User: The target is the bacterial nucleoid-associated protein PTH_0052: MMGGNMSKMMKQVQKMQQDMLRLQEELGNRTVESTAGGGAVKVVANGRNEIVSIEIKPEALDPEDVEMLQDMILAAVNEALKKAQDMISQEMGRLTGNLKIPGLF
The starting design is an 85-residue minibinder: SPQEAKDREGLVEFLRMMRSLLDQFGGKPVFVIIPIDKDGNITHVAVRYPGEDDEDDDGKPKVLTEKVESEEMREAFLRFLQKRQ

Here is the predicted structure of the unmutated complex.
Amino acid sequence: MMGGNMSKMMKQVQKMQQDMLRLQEELGNRTVESTAGGGAVKVVANGRNEIVSIEIKPEALDPEDVEMLQDMILAAVNEALKKAQDMISQEMGRLTGNLKIPGLF
Amino acid sequence: SPQEAKDREGLVEFLRMMRSLLDQFGGKPVFVIIPIDKDGNITHVAVRYPGEDDEDDDGKPKVLTEKVESEEMREAFLRFLQKRQ
Repeated sequence: MMGGNMSKMMKQVQKMQQDMLRLQEELGNRTVESTAGGGAVKVVANGRNEIVSIEIKPEALDPEDVEMLQDMILAAVNEALKKAQDMISQEMGRLTGNLKIPGLF
Repeated sequence: SPQEAKDREGLVEFLRMMRSLLDQFGGKPVFVIIPIDKDGNITHVAVRYPGEDDEDDDGKPKVLTEKVESEEMREAFLRFLQKRQ
């Protein structure tokens, strides 16, 4: 009797691993966005934690104030990468949260 | 430090290149876009009107691209991005 429960549990683990790999690949191409400076800078990142593009409004391209542009880009990049990590964690958490614990509660 | 000074010069030069693209648009409200490819390279900078998707009246984006030929400019910007953490 114990062997049947163990075999069923092993199949559930294997299916979850396959589902996680599929989801991870799909999320790697999905993008998130962030902005800084009231929208003067926009950064796009993906689920592989890669920066895909940086968009800058003309008013932020001031050679006399390079430090402000740097600060806005850094803020937007950090937020975009955090959003990408949160997206992965949320979607993976939904996959594991669907796991039913049979017979215990 | 000498490397920090070189990085700053590269960033200023990159910013000047992006501003020169805006001059071609006569002060119209456009975005400057820095695409980064899968290898982490920056080869072009583009200009796009705000609020436009990839579809306009003739189905083509109004994009002007400028090749980024200076490796020093490119590397300075990429090192700057890596300092985010």
Where do they meet?

Model: The binder's first strand pairs backbone to backbone with target V52, I54 and I56. Its first helix lies against target residues from I56 to Q70, and its second covers a hydrophobic patch including target I54 and I73. All structures and binding outcomes here are computed predictions, not measurements.

User: Does R8F sacrifice binding strength?

Model: Yes, the predicted loss is large. Binder R8, in the first helix, forms a salt bridge with target E67. Phenylalanine has no charge to offer, which may be why this candidate has no reliable placement. The starting design remains the incumbent, the best so far and the base for each new candidate.

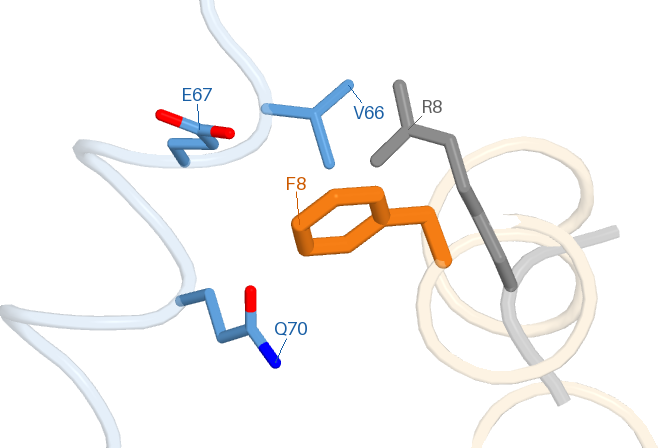
R8F near target V66, E67 and Q70, with the old side chain gray, the new one orange and target residues blue. Dashes in these pictures mark polar contacts in a single prediction; a bond that most other predictions lack is treated as absent in the text.

User: What is the expected affinity change for L15V?

Model: An increase, making this the incumbent. In the first helix, leucine touches target L61, D62, P63, V66 and L69, while valine keeps only L61 and P63. Binder R8 gains target V66 and binder F31 gains target E55, though binder L22 leaves target L61. A shorter side chain may let the helix sit more comfortably.

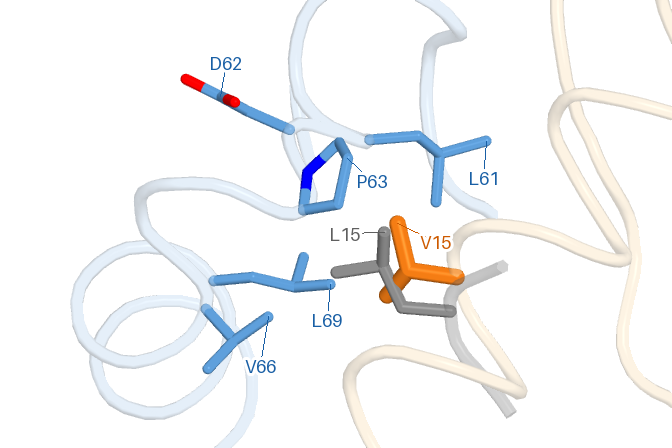
L15V beside target L61, D62, P63, V66 and L69.

User: Will R19V/R48E let the binder engage the target more strongly?

Model: No, far less strongly, by prediction. Binder R19, in the first helix, hydrogen-bonds to the backbone of target P58 and touches L61. Binder R48, in the second strand, forms a salt bridge with target E55, which glutamate could repel. No dependable complex emerges, and either substitution could be responsible.

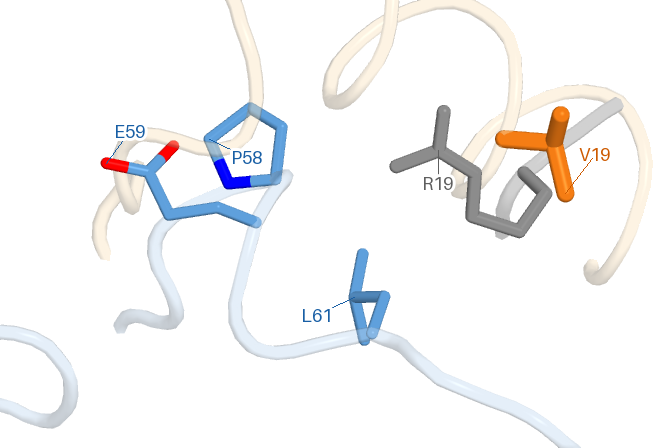
R19V laid onto the incumbent's pose, near target P58, E59 and L61.

User: Quick check on P35E: gain, loss, or wash?

Model: A large predicted loss. Binder P35, in the first strand, only grazes target V52 and S53, yet with glutamate the binder's position becomes uncertain. Such slight contacts don't explain the result.

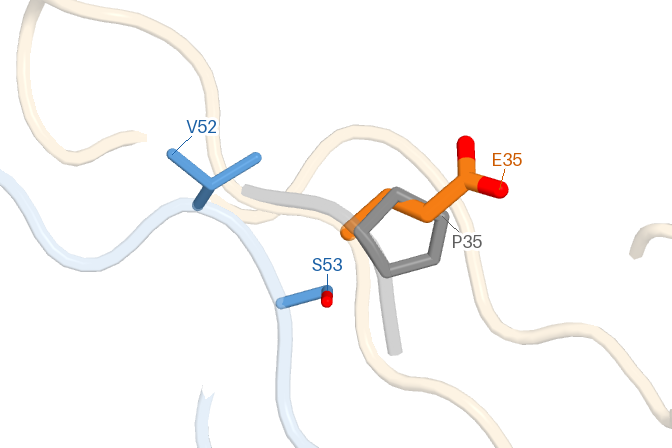
P35E next to target V52 and S53.

User: Relative to the incumbent, would R84E be expected to raise or lower binding?

Model: Neither, most likely, so R84 stays. From the second helix, it touches target Q70 and L74 and forms a salt bridge with D71. Glutamate makes no lasting contact, suggesting those interactions are dispensable.

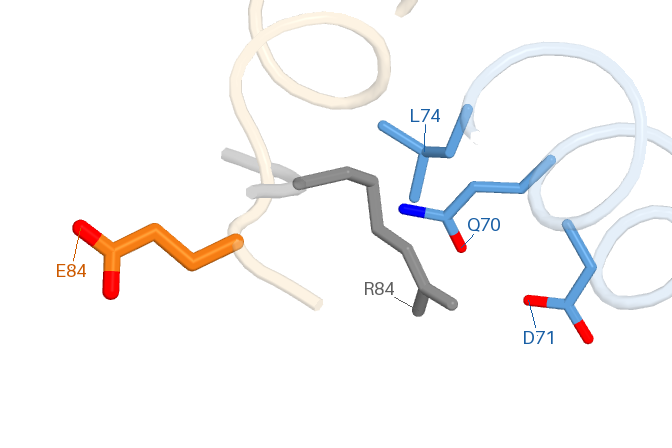
R84E with target Q70, D71 and L74.

User: Does R19V/R48Y cost binding strength?

Model: Yes, a great deal in the prediction, which yields no trustworthy arrangement. Valine cannot make arginine's hydrogen bond to target P58, nor tyrosine its salt bridge to target E55. Repulsion is evidently not needed for the drop, but the two positions remain untested separately.

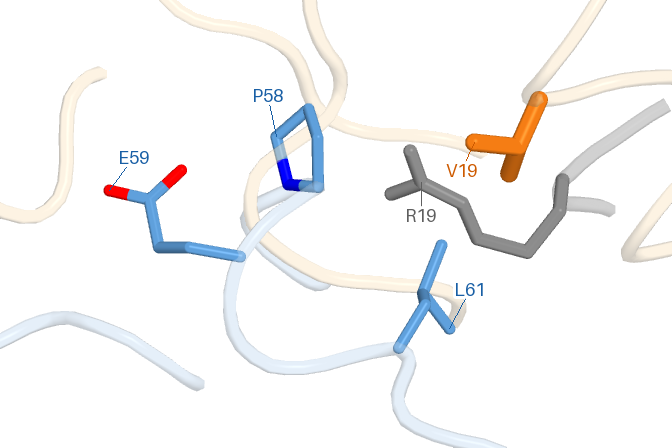
R19V from R19V/R48Y, overlaid on the incumbent's pose by target P58, E59 and L61.

User: What affinity change is expected for I36S?

Model: A decrease. Binder I36, in the loop after the first strand, rests against target I51 and I54 and shares a backbone hydrogen bond with V52. Serine holds none of these steadily, so hydrophobic packing probably helps secure this end of the strand pairing.

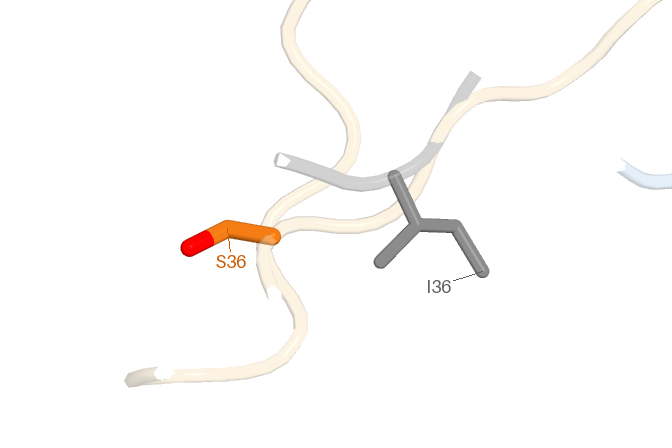
I36S, with the earlier binder laid onto the candidate's pose.

User: Will L11F/V30T make the binder hold on more strongly?

Model: Yes, it is predicted to, and both substitutions enter the incumbent. In the first helix, L11 touches only target V66, whereas F11 also reaches L69 and Q70. Binder position 30, in the first strand, skims target K57 and P58 either way. The contacts point toward the larger ring, though this pair alone cannot assign credit.

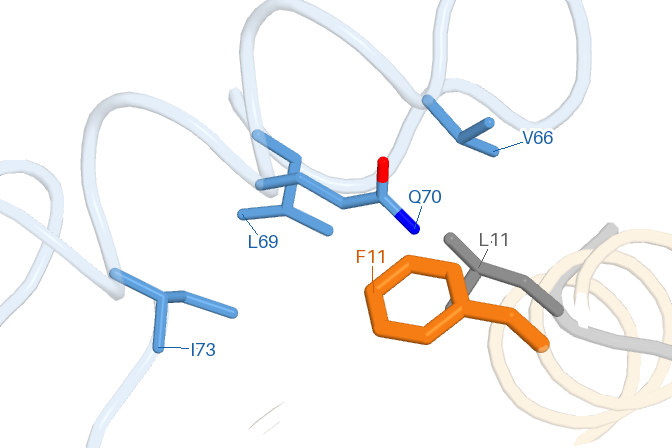
L11F among target V66, L69, Q70 and I73.

User: And F11K/F31R: gain, loss, or wash?

Model: A predicted loss. Binder K11 keeps target V66 and Q70, hydrogen-bonding to the latter, but gives up L69. In the first strand, F31 lies along target E55, I56 and K57, while R31 touches only K57, bringing two positive charges together. Lost packing, repulsion or both could matter.

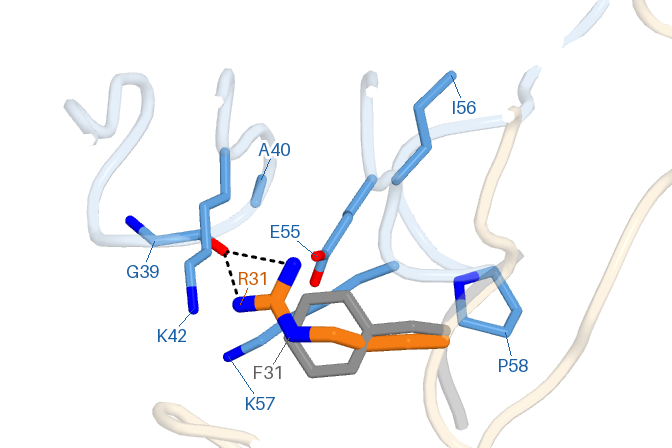
F31R near target E55, I56, K57 and P58.

User: Would V15K be expected to raise or lower binding against the incumbent?

Model: Lower it sharply, most likely. Valine sits on target L61 and P63. Lysine leaves P63, touches L61, D62 and L69, and hydrogen-bonds to the D62 backbone. Binder R16 also loses target P63, and binder R19 its bond to target P58. A long, charged side chain seems to unsettle the helix here.

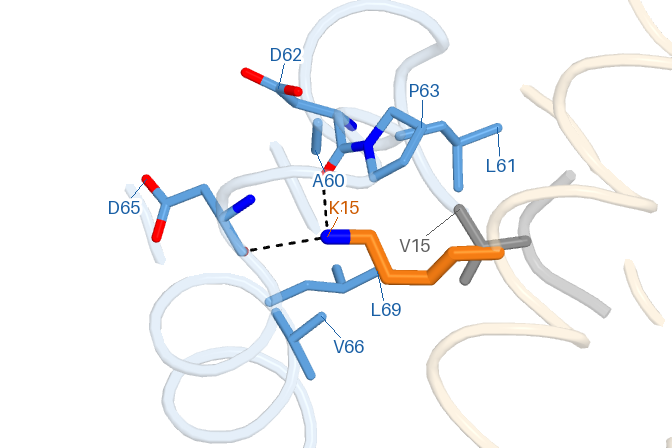
V15K amid target L61, D62, P63, V66 and L69.

User: Does F11A sacrifice binding strength?

Model: Yes, predicted strength falls. The ring spans target V66, L69 and Q70, while alanine scarcely reaches V66. Binder F77 also loses target I54, and a few new contacts elsewhere apparently fail to compensate. This single substitution supports the value of hydrophobic bulk at position 11.

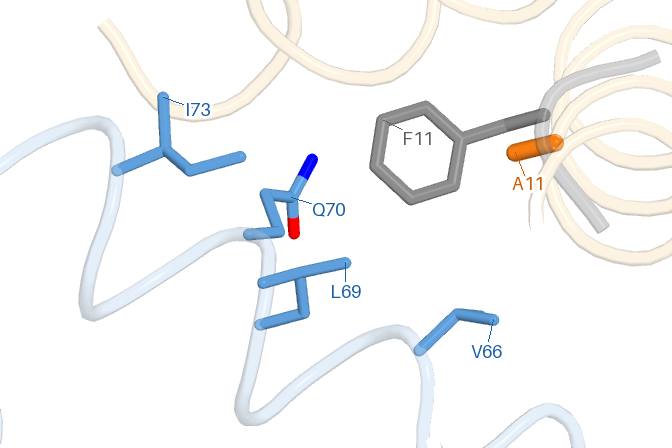
F11A facing target V66, L69, Q70 and I73.

User: What is the expected affinity change for K38L?

Model: None to speak of, so K38 stays. Lysine and leucine alike only brush target E50 from this binder loop, which appears peripheral to the interface.

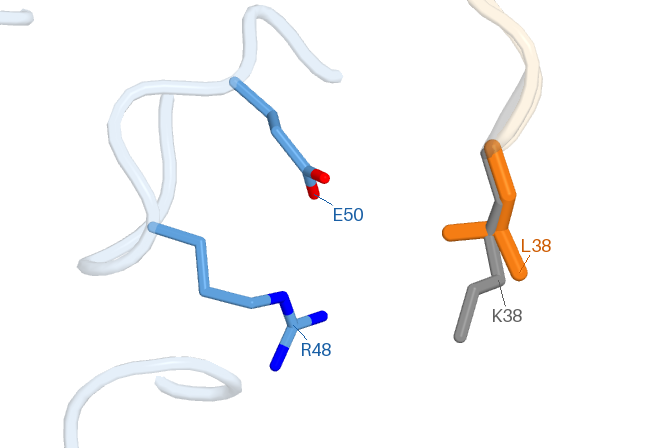
K38L near the target's R48 and E50.

User: Will V15I let the binder engage more strongly?

Model: No, about as strongly in the prediction, and V15 stays. Isoleucine keeps target L61 and P63 and adds L69. Both it and valine are nonpolar and branch next to the backbone, a shape that may suit this spot better than leucine's.

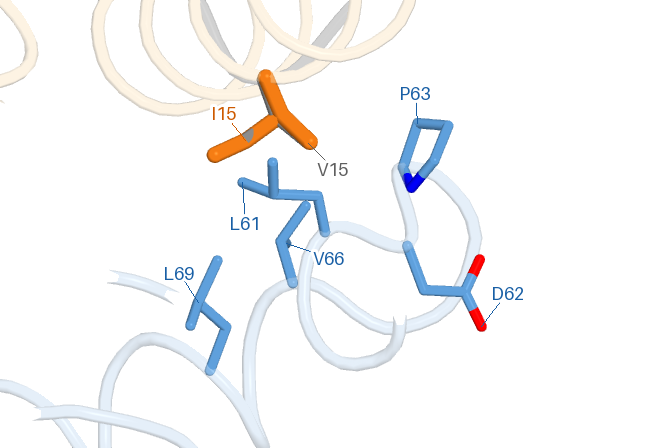
V15I beside target L61, D62, P63, V66 and L69.

User: Is L81H a gain, a loss, or a wash?

Model: A computed loss. Binder L81, in the second helix, leans on target I54, whereas histidine finds no stable contact. Its more polar ring is probably a poor partner for that hydrocarbon side chain.

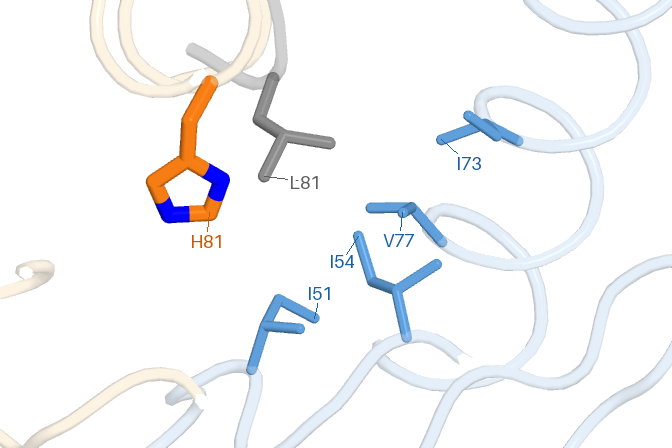
L81H with target I51, I54, I73 and V77.

User: Compared with the incumbent, should I33F raise or lower binding?

Model: Neither; modelled binding is about unchanged, so I33 stays. This first-strand residue touches target E55, and phenylalanine adds S53. With contacts both gained and lost elsewhere, the ring seems tolerated without net benefit.

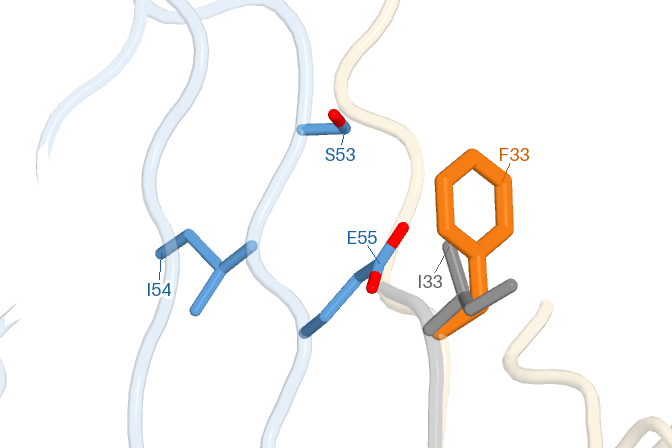
I33F along target S53, I54 and E55.

User: Does F11N give up binding strength?

Model: Yes, a large drop is predicted. Asparagine loses the ring's contact with target L69 and hardly meets V66 or Q70. Binder R8 also loses its salt bridge to target E67, and binder V12 its contact with target V66. A small polar residue likely leaves this mostly nonpolar patch poorly covered.

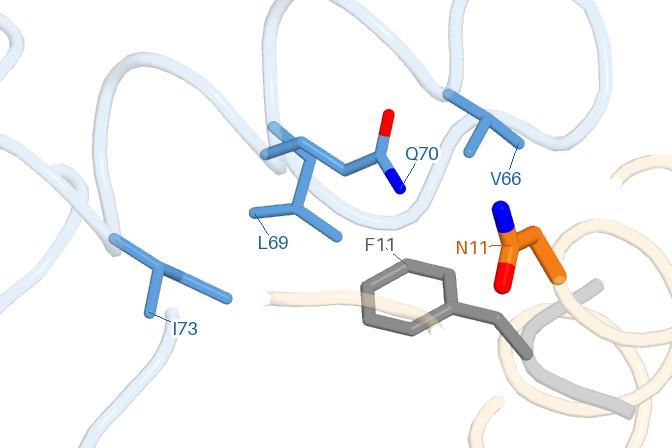
F11N opposite target V66, L69, Q70 and I73.

User: How is affinity expected to change with F77Y?

Model: A decrease is expected. Binder F77, in the second helix, bridges target I54 and I73, but tyrosine keeps only I54. Although binder R84 gains target V77 and L81, the added hydroxyl may be unwelcome between two isoleucines.

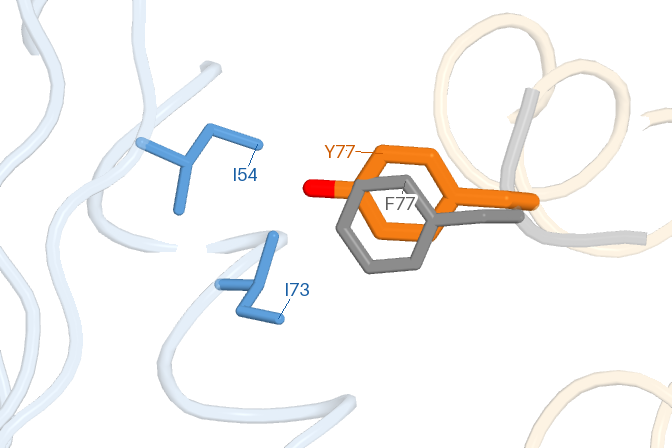
F77Y against target I54 and I73.

User: Will V15N/I36F let the binder engage more strongly?

Model: No, far less strongly, as modelled. Binder N15 keeps target P63 but trades L61 for V66, and binder V32 loses target L61 too. Binder F36 retains target I51 and the backbone bond to V52, adding packing against V52, S53 and I54. Polarity at position 15 is a plausible cause, but neither substitution is isolated.

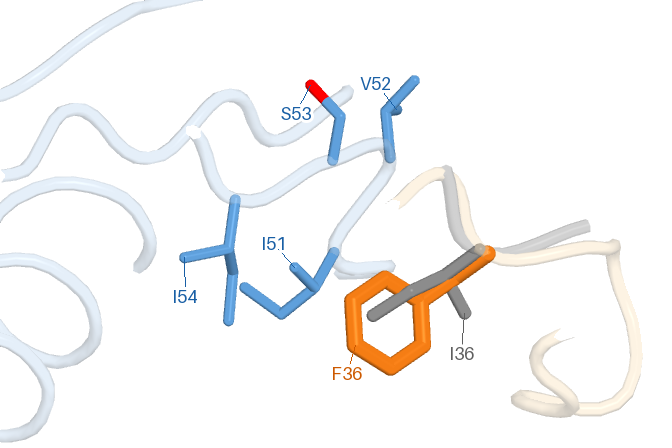
I36F beside target I51, V52, S53 and I54.

User: Quick check on F31S: gain, loss, or wash?

Model: A predicted gain, and it becomes the incumbent. Phenylalanine lies across target E55, I56 and K57, while serine touches only E55 and hydrogen-bonds to it. Binder L22 also regains target L61. A small, neutral hydroxyl may suit this charged stretch better than an aromatic ring.

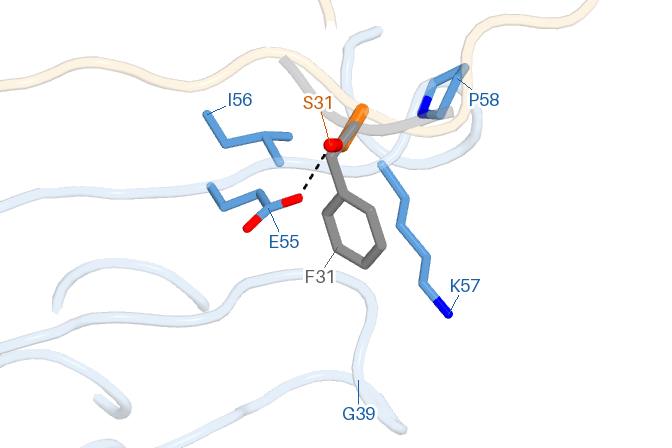
F31S near target E55, I56, K57 and P58.

User: Which candidate is best overall?

Model: The one carrying L11F/L15V/V30T/F31S, predicted to bind far better than the start, with a confidently modelled interface: SPQEAKDREGFVEFVRMMRSLLDQFGGKPTSVIIPIDKDGNITHVAVRYPGEDDEDDDGKPKVLTEKVESEEMREAFLRFLQKRQ

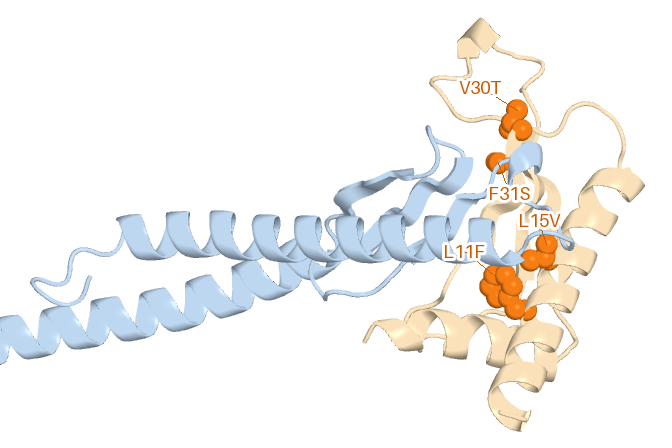
The whole final complex, with the target pale blue, the binder pale orange and side chains that differ from the start as orange spheres.

User: What does this target want from a binder?

Model: The predictions favor a paired strand flanked by hydrophobic packing. Binder V32, I34 and I36 bond to the backbone of target I56, I54 and V52, and position 36 does better with isoleucine than serine. In the first helix, they favor a large nonpolar residue at 11, over target V66, L69 and Q70, and valine or isoleucine at 15, against target L61 and P63. In the second, binder F77 and L81 cover target I54, with F77 also reaching target I73.

Around that core, they favor matched polar partners: binder R8 for target E67, and binder S31 for target E55. Binder R19 and R48 are worth keeping, though tested only together, as is P35, for unclear reasons. Binder positions 33, 38 and 84 tolerate the substitutions tried. The predictions argue against shrinking position 11, removing the charge at 8, or placing polar or charged groups at 11, 15, 36, 77 and 81.